Editing a helical minibinder against RimM

The starting design was a 75-residue minibinder that laid its first and third helices against the C-terminal part of the ribosome maturation factor RimM from Reichenbachiella. Nothing was measured experimentally: all structures and binding effects are computational predictions.

Target sequence: MTVDDCYQIGHVIKTHGLKGEVQLFLDVDNPLAYQEMESMLVQQDDSLIPFFIEHLQISASKAIAKFEEVDDIEEAKVLVASQLYLPLSVLPDLEAGEYYLHQLVGMDLYDKDNYIGKVKELFEIGPQELISVIHQEKEVLIPLKDEIIKKVDIQNNRIDADIPDGLIDIYLEDEN

Starting binder sequence: SPPISNLRLKEILKKVIKLVKALIKEGNSEELKELAEEAEKFADREDNDEEIKEMISKMMDIILKYLEEESEEEQ

Co-folded model of the target and the binder:
């Protein structure tokens, strides 16, 4: 399993108590989505080593974790500063209507039930994201906003939008 | 995903400037005219991706506001 198959989620900050617990920093968008994870990969030298979780208590971006086979402070000290990973295959399940941004690339975009094209790129432009779609051989840039993007259906690879009238037309008027 | 390149940011900026200019032709808005003038200053600049991103974001918000107002007036 290579680093490309894994997602970095944080690191071990310090030991916690005398019985093997550690404090983690979870460098992720929604730490609570990881509440039910059963294991994680801990980087030791050049290797990612699986550690199974007995207990995990998340508070904001920090957590107290008890790993199996880590039962005293000396064993916990070995883990301090270690980087933490998960396989991409175990990304947390999302609630209905939620999605990861990278999932949008390659999805079919519809505007008021009219097919526009496939999402080519997603750009993070400060506080906003823009979706790039090729429509009628022109690049159309659409803001990723709740007022515009109404539904994202991962299973059917479909995005339903309500794009403001006139926006697409302006891109189509561009000769080159 | 890799970070957006400066070249790509400038391509996006130029597209958004064209959108603003098209809206000026449809209406007489001083806000849009000032916005287009300000944005054109960034088109040839080197080396400030964050300022270009901020300008693109500001311009898109104004474009959407203008298009939304036109839609409401048609109703």
């Amino acid at each position: 399993m290579t680093v490309d198959d894994c997602y970095q989620i944080g690191h071990v900050i310090k030991t916690h108590g005398l019985k093997g617990e550690v404090q983690l920093f979870l460098d992720v968008d929604n730490p609570l989505a990881y509440q039910e994870m059963e294991s994680m990969l801990v980087q030791q030298d050049d290797s990612l080593i699986p550690f199974f979780i007995e207990h995990l208590q998340i508070s904001a971006s920090k957590a107290i974790a008890k790993f199996e086979e880590v039962d005293d402070i000396e064993e916990a000290k070995v883990l301090v500063a270690s980087q933490l990973y998960l396989p991409l295959s175990v990304l947390p399940d999302l609630e209905a209507g939620e999605y990861y941004l990278h999932q949008l690339v390659g999805m079919d975009l519809y505007d008021k039930d009219n097919y526009i094209g496939k999402v080519k790129e997603l750009f993070e432009i400060g506080p906003q994201e823009l979706i790039s779609v090729i429509h009628q051989e022109k690049e159309v840039l659409i803001p990723l906003k709740d007022e515009i993007i109404k539904k994202v259906d991962i299973q059917n690879n479909r995005i339903d939008a309500d794009i403001p009238d006139g926006l697409i037309d302006i891109y189509l008027e561009d000769e080159n | 995903s890799p970070p957006i390149s400066n070249l790509r940011l400038k391509e996006i900026l130029k597209k958004v400037i064209k959108l603003v200019k098209a809206l000026i032709k449809e209406g007489n808005s001083e806000e849009l005219k000032e916005l287009a003038e300000e944005a054109e200053k960034f088109a040839d600049r080197e080396d400030n991706d964050e300022e270009i991103k901020e300008m693109i974001s500001k311009m898109m918000d104004i474009i959407l506001k203008y298009l939304e107002e036109e839609s409401e007036e048609e109703q």

All edits were made in the binder, and every residue numbered above 100 belongs to the target. Binder I4 and I12 rested on F123, R8 formed salt bridges with E121 and E139, and L19, A22 and L23 gathered around I170 on a target helix. From binder helix 3, K53 and I56 met I125, S57 and D61 hydrogen-bonded to Q128, and M60, L64 and L67 covered a nonpolar patch comprising P143, I148, P164 and L167. Each variant was compared with the parent, meaning the best design at that point, and only an improvement replaced it.

The S57E variant was predicted to be a weaker binder than the parent. Glutamate lay against P127 and Q128 without serine's hydrogen bonds, and D61 also lost its bond to Q128. A negative charge so near binder D61 may have been unwelcome.

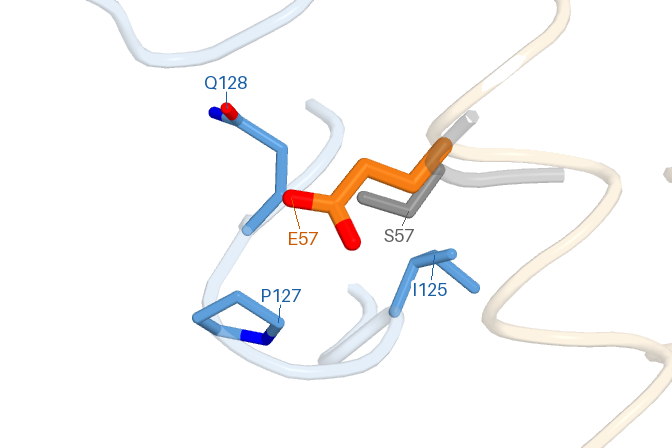
S57E beside target I125, P127 and Q128, with the old side chain gray, the new one orange and target residues blue. Only one of the repeated predictions is pictured each time, with dashes for its possible hydrogen bonds; the text counts only contacts that most of the models share.

L64M came out level with the parent in predicted binding. Methionine kept P143 but exchanged K145 and I148 for P164 and L167, apparently an even trade within the same nonpolar patch.

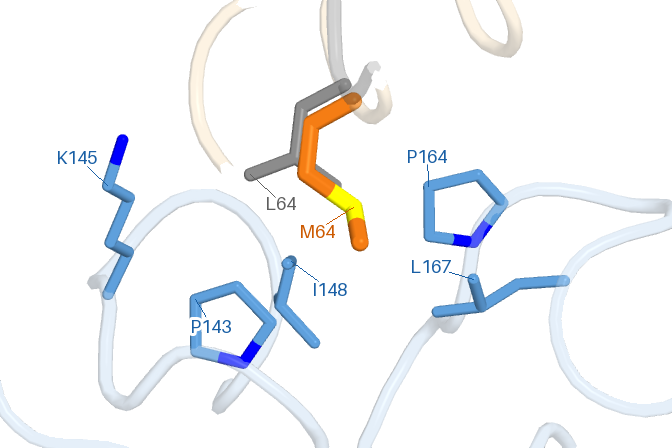
L64M with target P143, K145, I148, P164 and L167.

R8Q+I63Y+L64H was computed to reduce affinity. Q8 gave up both salt bridges, Y63 gained fuller contact with L167, and H64 no longer reached I148. The binder shifted on the target, and the salt bridge from D61 to K145 disappeared. Lost charge pairing and a more polar residue at 64 are both plausible causes, but the edits cannot be separated.

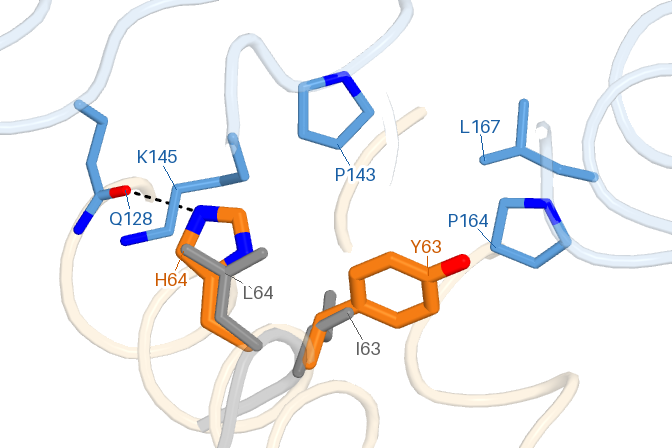
L64H and I63Y near target P143, K145 and L167, with the old binder laid onto the new pose.

Under L19I, modelled affinity hardly moved. Isoleucine, the same size as leucine and similarly nonpolar, touched I170 and Y171 as before.

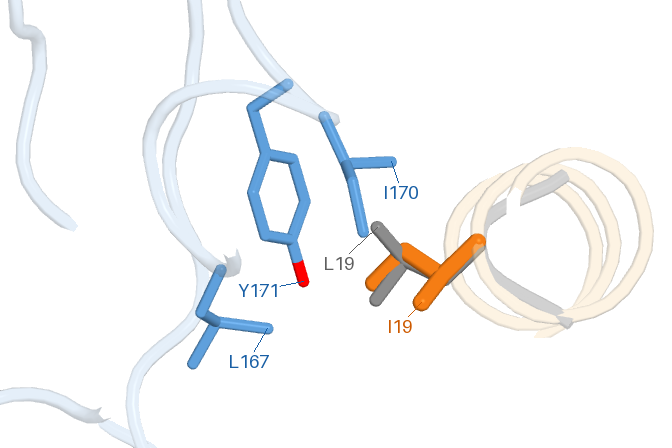
L19I with target L167, I170 and Y171.

Bearing R8K, the binder was expected to bind with about the same strength. Lysine kept the contact with F123 and the salt bridge to E139. It lost the bridge to E121 but also escaped the like charge of K120, while M60 picked up L130. One salt bridge may therefore be enough here.

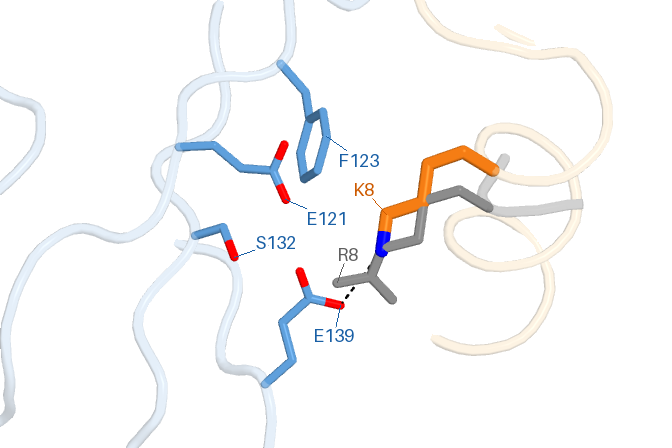
R8K with target E121, F123, S132 and E139.

With L19M, predicted binding stayed about where it was. The longer side chain added L167 to its contacts with I170 and Y171, while S57 lost its backbone hydrogen bond to Q128. The extra reach brought no evident net benefit.

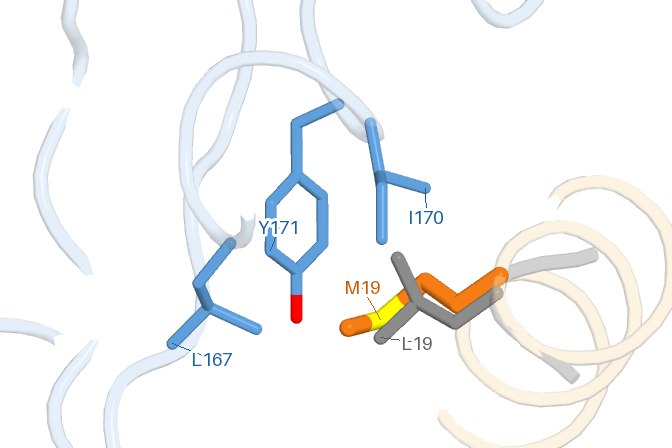
L19M with target L167, I170 and Y171.

The S57F variant was modelled as roughly equivalent to the parent. The ring lay across I125, P127 and Q128, and the hydrogen bonds from binder positions 57 and 61 to Q128 were lost. Glutamate had lost those too, which suggests that nonpolar packing could make up for them, or that glutamate's charge was the larger problem.

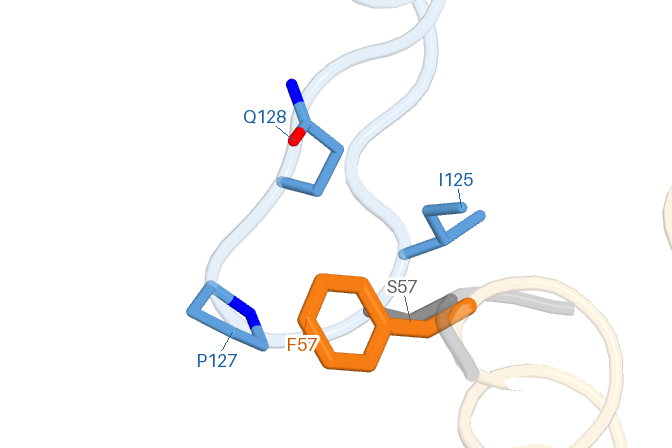
S57F with target I125, P127 and Q128.

The calculations placed L19A above the parent. Alanine still touched I170 and Y171. Elsewhere, M60 gained L130 and I63 gained I170, while I12 lost L141 and L67 lost P164. Since leucine, isoleucine and methionine had performed alike, a small side chain may have let the target helix settle closer to binder helix 3. L19A was carried forward as the new parent.

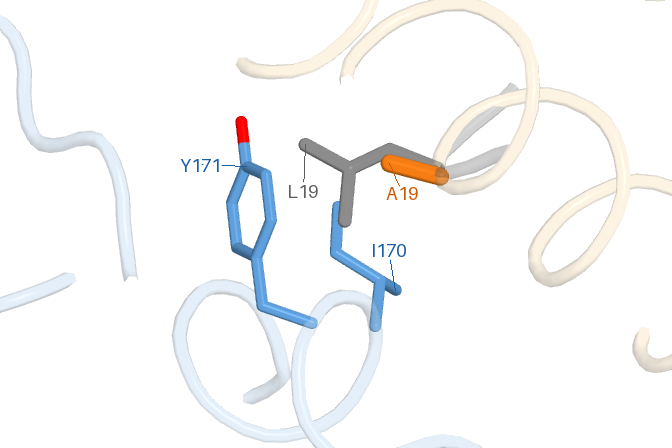
L19A with target I170 and Y171, with the old binder laid onto the new pose.

S57N was an affinity-neutral change in the model. Asparagine kept the bonds to Q128 and added others to the backbone of I125, G126 and Q128. Polar groups must give up water to pair with each other, which may explain why the additions brought no gain.

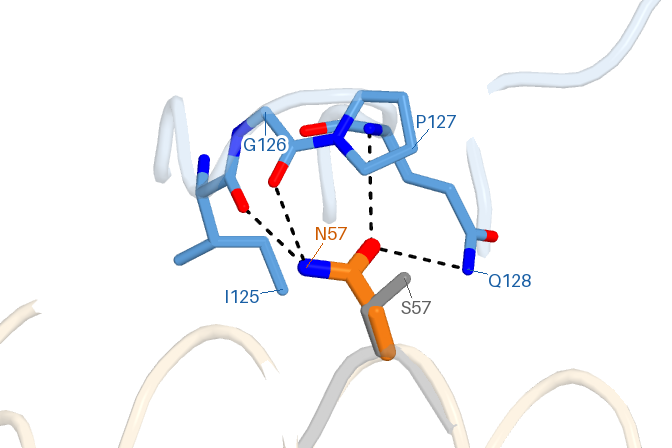
S57N with target I125, G126, P127 and Q128, with the old binder laid onto the new pose.

Under K18N, predicted affinity held steady. In this parent, K18 formed a salt bridge with E175 in the target's acidic tail, whereas asparagine simply rested against it. That charge pair apparently contributed little.

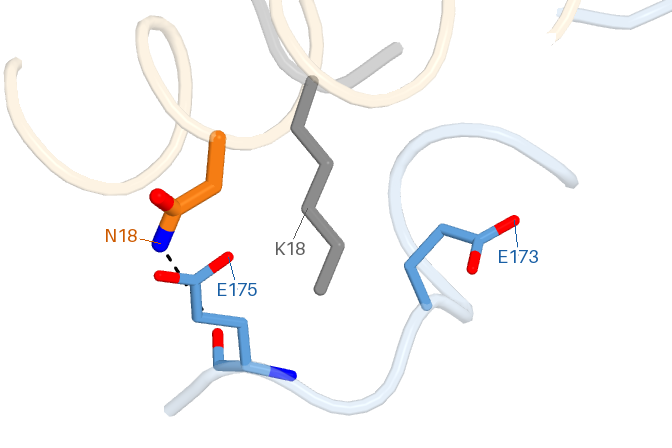
K18N with target E173 and E175.

Bearing S57T+M60G+L67W, the binder was predicted to bind far less strongly. It could not be placed reliably on the target, so there were no new contacts to interpret. Glycine removed the side chain that had covered L130 and P143 and tends to destabilize helices, tryptophan may have crowded G166 and L167, and threonine may have disturbed the bonds to Q128. No single edit can be blamed.

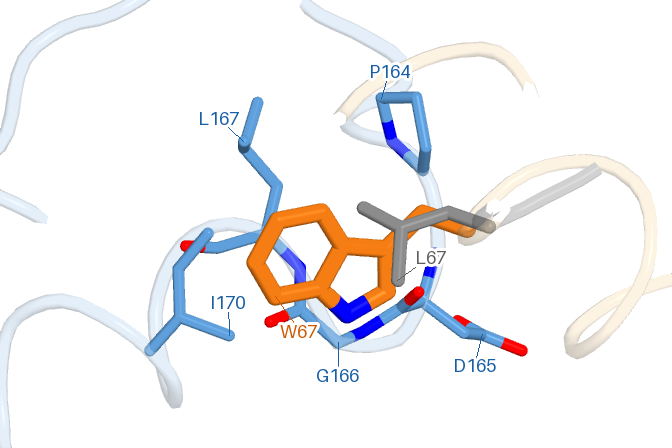
L67W near target P164, G166, L167 and I170, with the variant laid onto the parent's pose.

With L67Q, computed binding got worse. Glutamine still touched G166 and L167 and even added a hydrogen bond to the G166 backbone. The likely inference is that a polar amide was a poor replacement for leucine against this nonpolar surface.

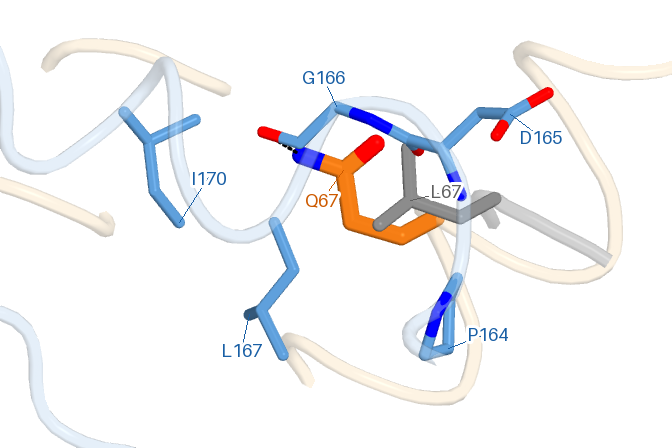
L67Q with target P164, D165, G166, L167 and I170.

The S1A+R8Q+L67Y variant was a far weaker binder than the parent in the predictions. Position 1 had no lasting target contact before or after, and Q8 again lost the salt bridges. Y67 kept G166 and L167 and reached I170, but binder L23 and I63 both lost I170, and S57 lost a hydrogen bond to Q128. The ring may have displaced useful packing, although its effect cannot be separated from the lost charge.

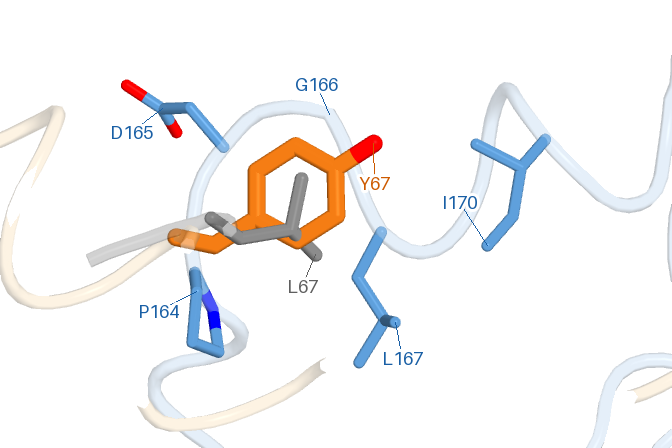
L67Y with target P164, D165, G166, L167 and I170.

K15I+A22V+A36L ranked above the parent in predicted binding. I15 gave up lysine's salt bridge but still touched E139 and added L141 and Y171. V22 kept I170 and E173 and reached E175, which also gained a salt bridge from binder K21. Position 36, on helix 2, made no lasting target contact in either form. Broader nonpolar packing along helix 1 is a reasonable explanation, though no edit was tested alone. All three were carried into the new parent.

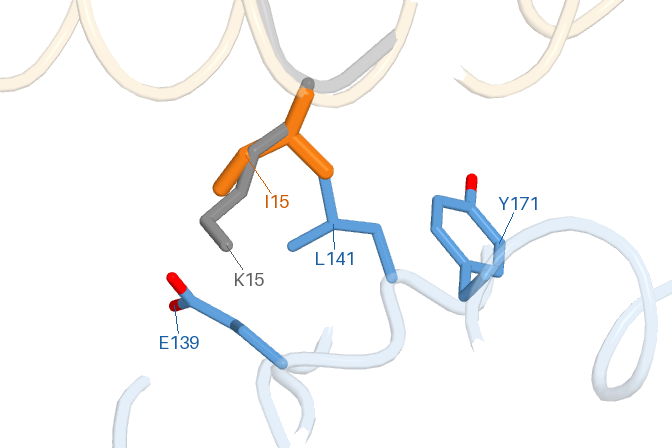
K15I with target E139, L141 and Y171, with the old binder laid onto the new pose.

Under S1D+I15A+K25E, modelled affinity moved downward. Binder S1 had only grazed target D27, and D1 made no lasting contact. A15 scarcely reached L141 and Y171, and E25 lost lysine's hydrogen bonds to the backbone of E175 and N176. Binder K21 and V22 also stopped packing against E175. Both the smaller side chain at 15 and a negative charge facing the acidic tail could have contributed.

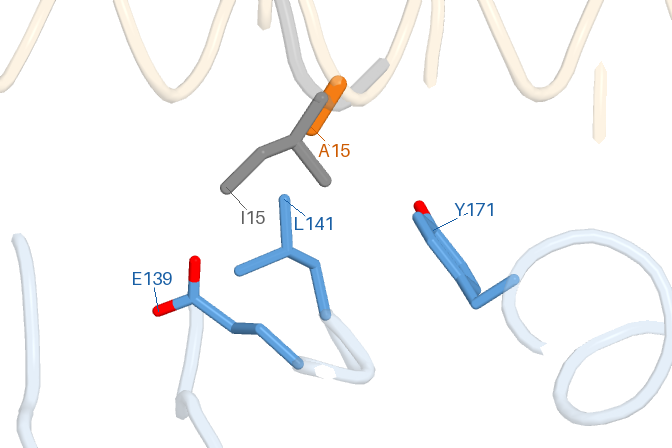
I15A with target E139, L141 and Y171.

When K18N was made in this newer parent, the binder was again expected to bind with much the same strength. Asparagine removed a positive charge near K138 but only brushed E175, where lysine had packed. These effects may have been small or may have cancelled.

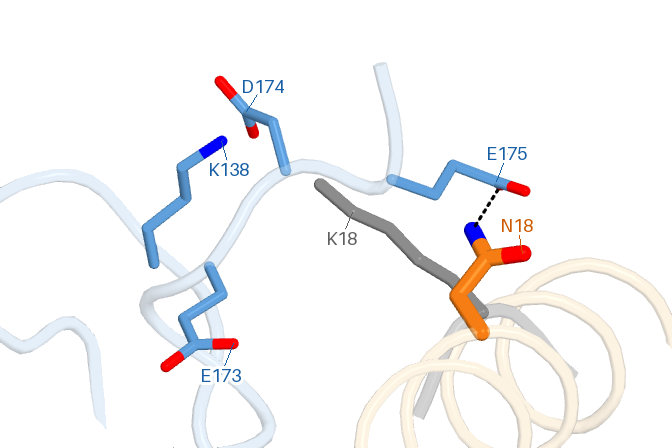
K18N with target K138, E173, D174 and E175.

As for V16L, predicted binding stayed about the same. Valine had only skimmed L141, whereas leucine settled against both L141 and Y171. Binder K21 and V22 lost their packing against E175, however, possibly offsetting the gain.

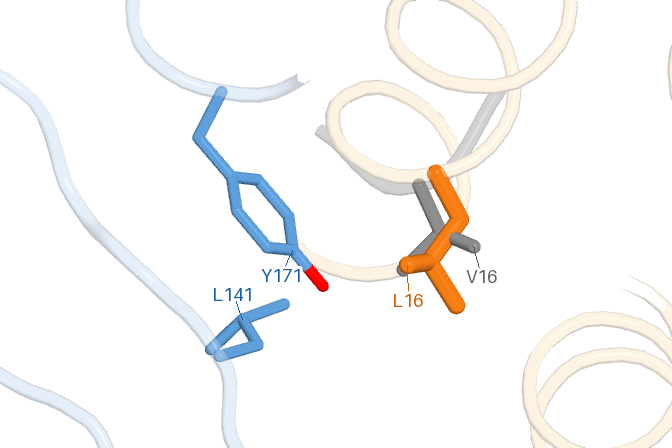
V16L with target L141 and Y171.

The best design overall was K15I+L19A+A22V+A36L. It was predicted to bind far better than the starting design, and its interface was modelled with confidence.

Final binder sequence: SPPISNLRLKEILKIVIKAVKVLIKEGNSEELKELLEEAEKFADREDNDEEIKEMISKMMDIILKYLEEESEEEQ

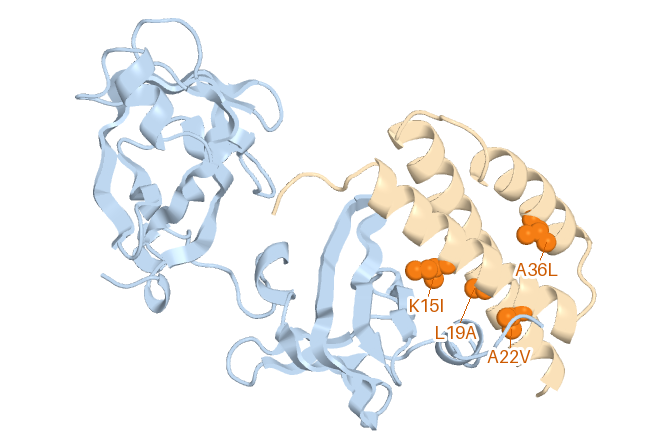
The whole final complex, with the target pale blue, the binder pale orange and the side chains that differ from the start shown as orange spheres.

Against this target, the predictions favor well-fitted nonpolar side chains on two helices, bordered by polar contacts. On helix 1, the clearest preference is for a small residue, alanine, at 19 opposite I170 and Y171. Isoleucine at 15, against L141 and Y171, and valine at 22, against I170, are supported as part of a group, while I4 and I12 cover F123. On helix 3, the favored arrangement has methionine at 60 over L130 and P143, leucine or methionine at 64, and leucine at 67 against G166 and L167. Position 57 accepts serine, asparagine or phenylalanine beside Q128, and position 18 does not need its charge.

The predictions argue against glutamate at 57 and glutamine at 67. Less directly, because the evidence came from combined edits, they favor keeping a positive residue at 8 near E139 and lysine at 25 near the acidic tail, and avoiding alanine at 15, glycine at 60, histidine at 64 and large rings at 63 or 67. Extra contacts often left predicted binding unchanged, so a side chain is best judged by how it lets the whole interface fit.